Client: The target, a DUF2141 domain-containing protein from Bacteroidota, has a site where charged side chains lie beside hydrophobic ones. How does a nanobody satisfy both?

Target: MSMSALLGFSQDSNSTKSSNNVEVAINDIGTDKGTMYYMIFDSEESFNKRKALKSSYSKITNGKTTTSFSDLPNGNYAVLCFHDVNDNQQMDLLESGIPKEQYGVSNNVFNFGPPSFDEAKFEVNNTNLTFEIELIQVL

Starting nanobody: QVQLVESGGGLVQSGDSLRLSCTASGRTSSIAAMGWYRQAPGKRRELVADIDLGGSADYADSVKGRFTISRDNTKDTVYLQMNSLKPEDTAVYYCNAVYYFSIKDYWGKGTQVTVSS

Here is the predicted structure of the unmutated complex.
């Protein structure tokens, strides 16, 4: 599975810009059922406590979905998303507690456990970012 | 059908201590964070303290040094030890839990804490 990063850097040296945009795309979803939920975090603490700075949901059309997080100050961020196939606003789990549904994380971190903020983080510094997340299934 | 059941509230005098507890049930996955919020009459609900799965805690400035949060992960229970209570601590205290891979927070029904001078 190849990781694709679509980075658009636009630096305006004259900018009084105090806000940045992050666009996230998921392009290889196998069904249009359900909703893609996205969460963005601005610190390790908020990431570990699952206290998103912002969250968003998007419908899936033709196996694709996108979202945009706007008005982000400069800083480090991480994005988590999961595919809520049955629209119950949570990830369905196996009896063991392992997720049944696919999820994704910024930098497309592949672990056998939850990703860390340090692995998932990316810097926003006076620029808008666009990148792709690839969904994975734990089992 | 996550349920959060609080206990330990009551009426006390200024300077007294109280211990709140809250047990979560109804979902088998790990709880990323548990915490306590409070709402006094005429005010917005505010964070008092929270604690993640690994035991890292955070506190509102107004309670630092007086309140201690802890959790027992084997019982999915969070505790708030409230020492040196002041009348301004009077509020309804709400338990909160955030599960991994869930969009929404879960809330208890609240327990009243009243501190008389």

Consultant: Burying a charge costs it its water, so it usually needs a polar partner, while hydrophobic surfaces need a matching shape. All structures and outcomes here are computed predictions, not measurements. Numbering runs sequentially along each chain, and each mutant is compared with the parent, the best design so far.

Client: What do D50V in CDR2 and Y106D in CDR3 do?

Consultant: This mutant is predicted to bind far more weakly. In the parent, binder Asp50 forms salt bridges with target Lys49 and Lys51, and binder Tyr106 hydrogen-bonds to target Gln90. Valine cannot pair with a charge, and aspartate lacks tyrosine's reach. No reliable complex emerges, and either replacement could be responsible.

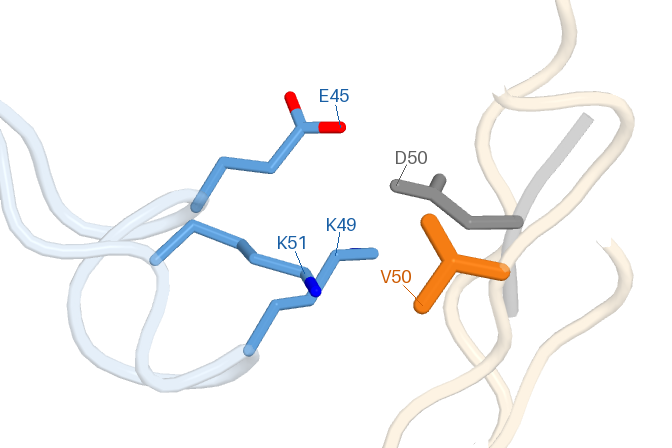
D50V, with the old side chain gray, the new one orange, and target Glu45, Lys49 and Lys51 blue. These views use one predicted model apiece and draw its polar contacts as dashes; a bond that most other predictions lack is treated as absent in the text.

Client: What about Y100H in CDR3?

Consultant: It performs about the same in silico, so the parent stays. Binder Tyr100 rests against target Arg50. Histidine keeps that contact, adds hydrogen bonds to Arg50 and reaches target Pro114, while binder Ile103 picks up target Met39. The new bonds may only repay the cost of stripping water from polar groups.

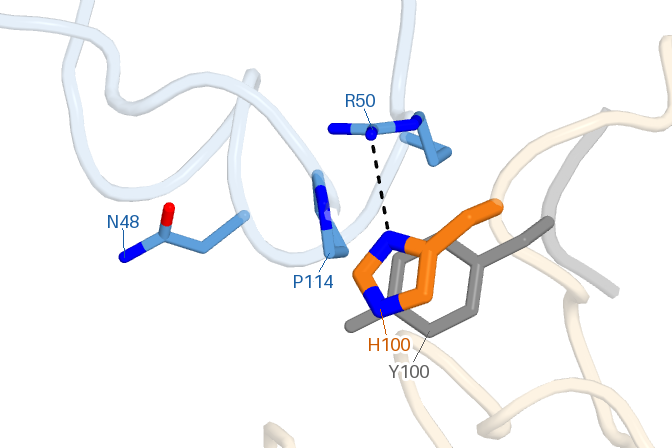
Y100H with target Asn48, Arg50 and Pro114.

Client: And A33S in CDR1?

Consultant: That is expected to help, and the mutant becomes the parent. Binder Ala33 sits against target Lys49. Serine preserves the fit and adds a hydrogen bond to that lysine's backbone, while binder Val98 gains contact with target Lys51. A hydroxyl seems small enough to reach the backbone without crowding it.

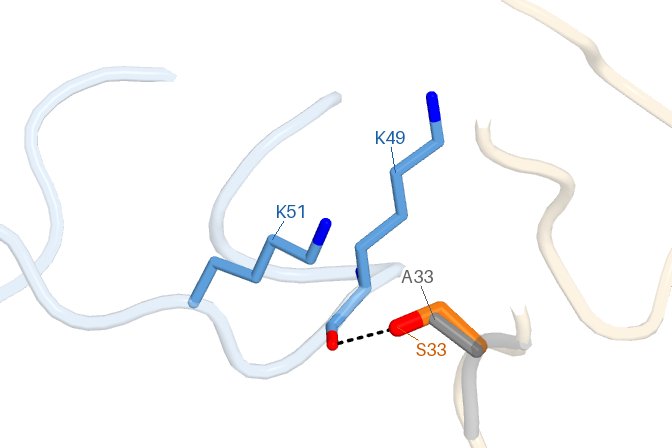
A33S with target Lys49 and Lys51.

Client: How does D50V fare alone on this parent?

Consultant: It is expected to be a much weaker binder. Valine removes the charge that pairs with target Lys49 and Lys51, and the nanobody cannot be placed with confidence. Binder Asp50 also lies near the like-charged target Glu45, but attraction to the lysines apparently outweighs that repulsion.

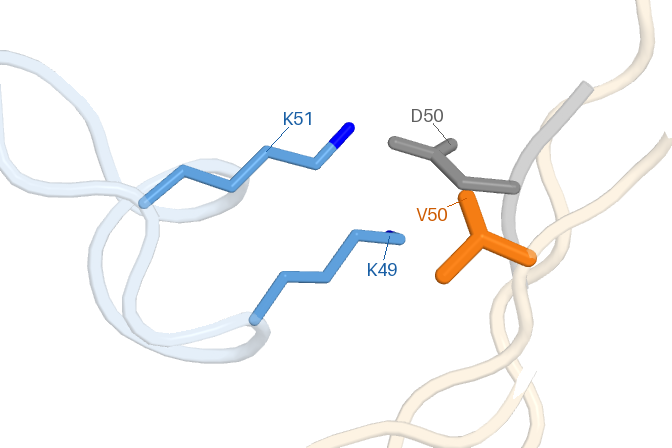
D50V with target Lys49 and Lys51.

Client: Suppose D58T in CDR2 comes with Y99D in CDR3?

Consultant: Predicted binding is essentially unchanged, and neither is kept. Binder Asp58 sits near target Glu45, acid beside acid, whereas threonine hydrogen-bonds to both Glu45 and Lys49. Binder position 99 only grazes target Arg50 with either side chain, and binder Ala32 loses contact with target Lys49. Gains and losses may cancel, or both replacements may matter little.

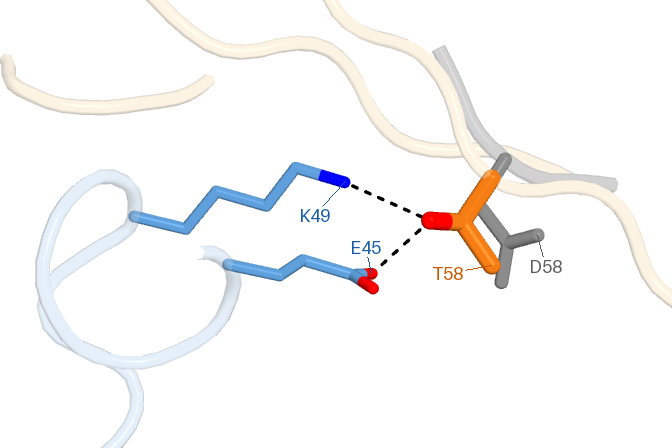
D58T with target Glu45 and Lys49.

Client: What happens with S29E in CDR1 and I51L in CDR2?

Consultant: The pair underperforms badly in silico, with no dependable binding arrangement. Binder Ser29 only brushes target Leu93, as binder Ile51 does target Lys49, so the contacts don't explain it. Ile51 might support the shape of CDR2, or glutamate might be poorly accommodated.

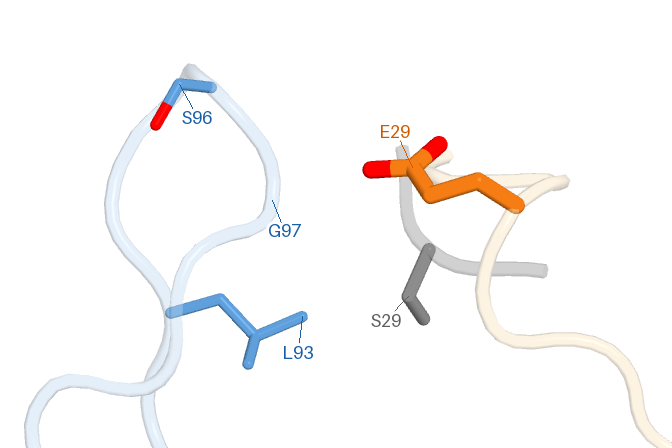
S29E, laid onto the parent's pose, with target Leu93, Ser96 and Gly97.

Client: And I51Y together with F101M in CDR3?

Consultant: These are expected to hurt greatly, leaving the complex uncertain. Binder Phe101 lies against target Met91, and their backbones share a hydrogen bond. A flexible methionine may anchor that stretch less well than a flat ring. However, a bulky tyrosine at binder position 51 could also distort CDR2.

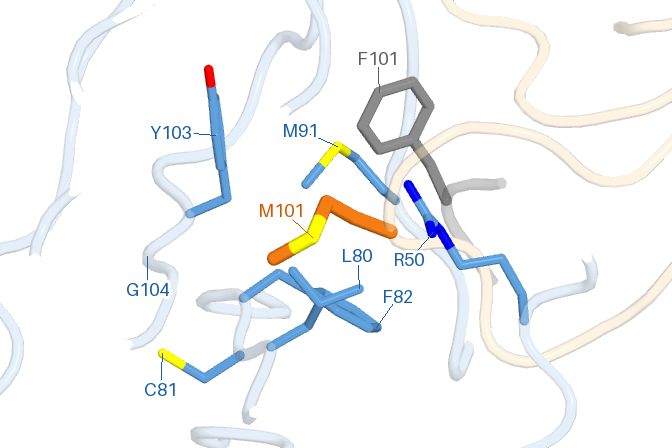
F101M with target Arg50, Leu80, Phe82, Met91 and Tyr103.

Client: How about A32L in CDR1 with Y100R?

Consultant: Much weaker binding is predicted, without a trustworthy placement. Binder Ala32 touches target Lys49 and Arg50, and binder Tyr100 also leans on Arg50. Leucine may overfill the space, and arginine would bring a positive charge to an already positive patch. Their effects cannot be separated here.

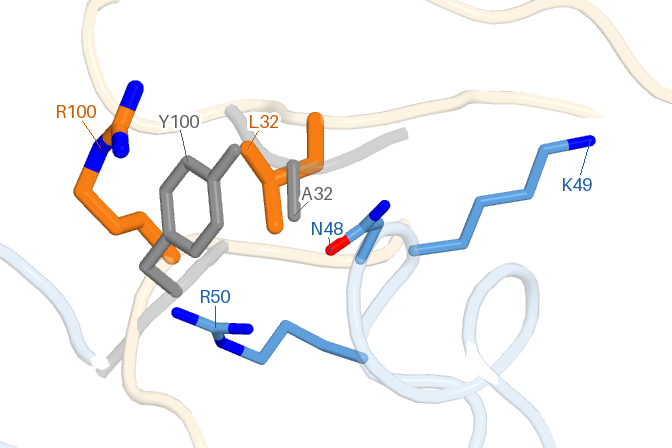
A32L and Y100R with target Asn48, Lys49 and Arg50.

Client: What do D50N and F101L do together?

Consultant: The mutant is expected to be a far weaker binder, and its position on the target is unresolved. Asparagine has roughly the shape of binder Asp50 but cannot form its salt bridges. Leucine stays hydrophobic but lacks the ring that binder Phe101 lays against target Met91. Lost charge, altered shape or both could account for it.

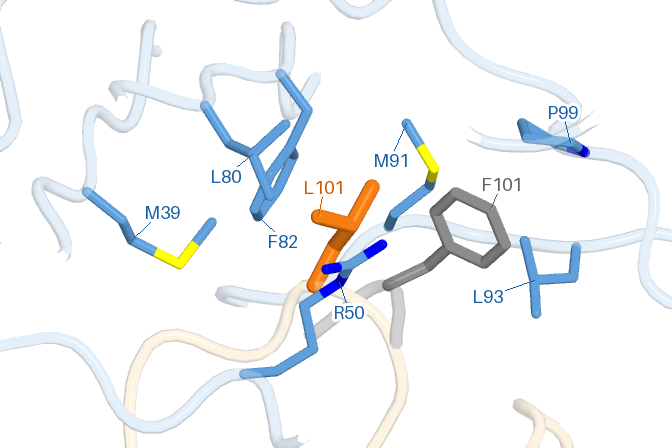
F101L with target Met39, Leu80, Phe82, Met91 and Pro99.

Client: What if binder position 33 changes again, with S33H?

Consultant: That replacement is expected to hurt severely. Binder Ser33 fits against target Lys49 and bonds to its backbone, whereas histidine yields no convincing complex. Since alanine and serine both fit, the likely problem is the size of the ring.

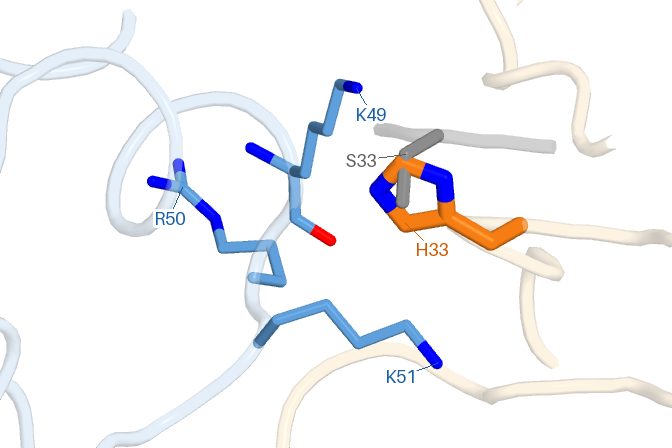
S33H with target Lys49, Arg50 and Lys51.

Client: And R27Y in CDR1?

Consultant: It comes out level with the parent in silico and is not carried forward. Binder Arg27 hydrogen-bonds to target Gln90 and the backbone of Met91. Tyrosine keeps the backbone bond and trades the other for packing against target Leu93, apparently an even exchange.

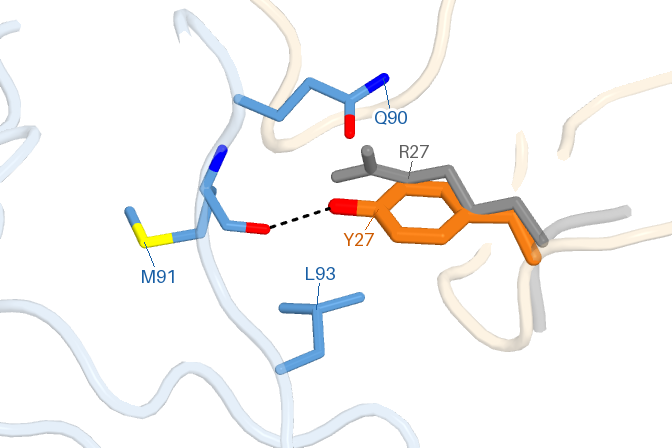
R27Y with target Gln90, Met91 and Leu93.

Client: What comes of V98I and Y99L in CDR3?

Consultant: This mutant is predicted to bind more tightly and becomes the parent. Binder Ile98, like valine, lies against target Arg50 and Lys51, while binder Leu99 only skims target Arg50 and Gln90. Binder Tyr100 gains a backbone hydrogen bond to Arg50, and binder Ser102 now meets Gln90. Meanwhile, binder Arg27 loses its bonds to target Gln90 and Met91, and binder Ala32 loses touch with target Lys49. Isoleucine may better cover the hydrocarbon stems of the basic side chains, or the loop may settle differently, so credit belongs to the pair.

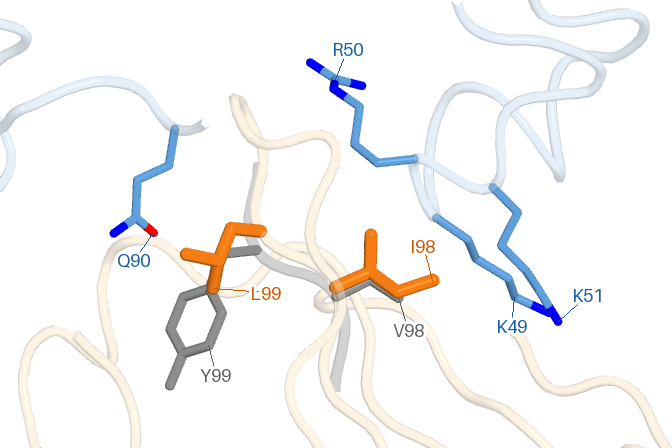
V98I and Y99L with target Lys49, Arg50, Lys51 and Gln90.

Client: How do S30A in CDR1 and L53R in CDR2 fare?

Consultant: They outperform the parent in silico, and both are carried forward. Binder position 30 hardly reaches target Leu93 before or after, and position 53 makes no lasting contact either way. Neighboring binder Asp52 gains packing against target Asn48. The direct contacts don't explain the gain, which may come from a shift in the loops.

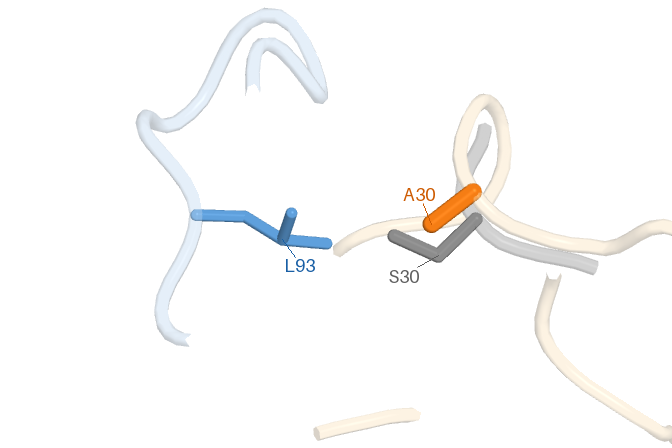
S30A with target Leu93.

Client: What about L99V with F101L?

Consultant: Binding is predicted to be far weaker, with no credible docked structure. Binder Leu99 scarcely meets target Arg50, but in this parent binder Phe101 nestles among target Leu80, Phe82, Met91 and Tyr103. Leucine probably fills that hydrophobic pocket less well, although valine at 99 could also alter the loop.

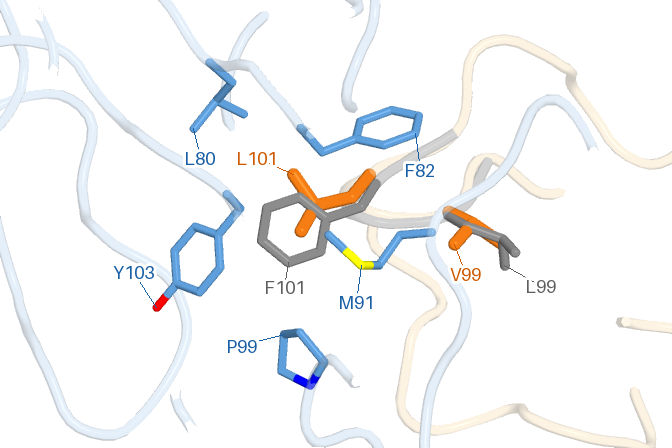
F101L and L99V with target Leu80, Phe82, Met91, Pro99 and Tyr103.

Client: And G54Y with S56T in CDR2?

Consultant: They are expected to make little difference, so the parent stands. Binder Gly54 has no steady partner, whereas tyrosine reaches target Asn48. Binder Ser56 just grazes target Lys49, whereas threonine rests against target Glu45. These added contacts may be too exposed to contribute much.

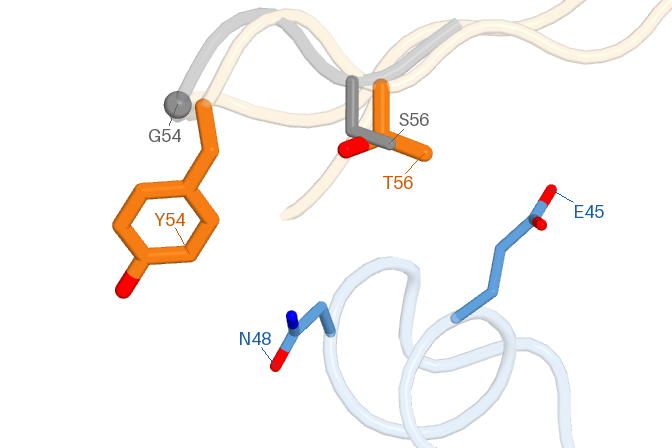
S56T and G54Y with target Glu45 and Asn48.

Client: Which design comes out best overall?

Consultant: The one carrying S30A, A33S, L53R, V98I and Y99L, which is expected to be a far stronger binder than the start and has a confidently predicted interface.

Final nanobody: QVQLVESGGGLVQSGDSLRLSCTASGRTSAIASMGWYRQAPGKRRELVADIDRGGSADYADSVKGRFTISRDNTKDTVYLQMNSLKPEDTAVYYCNAILYFSIKDYWGKGTQVTVSS

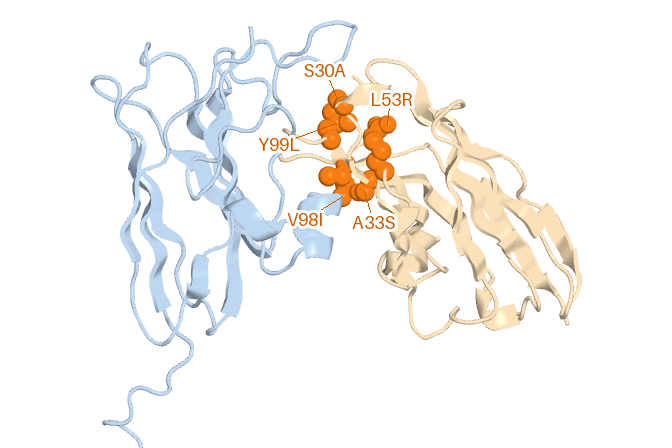
The final complex, with the target pale blue, the binder pale orange and side chains that differ from the start as orange spheres.

Client: So what does this target want from a binder?

Consultant: At the basic stretch of target Lys49, Arg50 and Lys51, the predictions favor an aspartate at binder position 50 and a small hydrogen-bonding serine at 33, both supported by single replacements. Binder Ile98 and a ring at 100, tyrosine or histidine, supply packing there.

At the hydrophobic patch, they favor binder Phe101, with its ring in the pocket and its backbone paired with target Met91. Every mutant lacking it does far worse in silico, though each carries another replacement. Binder Ile103 covers target Tyr37, Met39 and Phe82, and binder Tyr106 bonds to target Gln90, but neither is tested alone.

The predictions argue against removing the charge at binder position 50 or adding bulk at 33, and more tentatively against replacing Phe101 or Ile51, or combining bulk at 32 with positive charge at 100. Extra contacts alone do not ensure tighter predicted binding.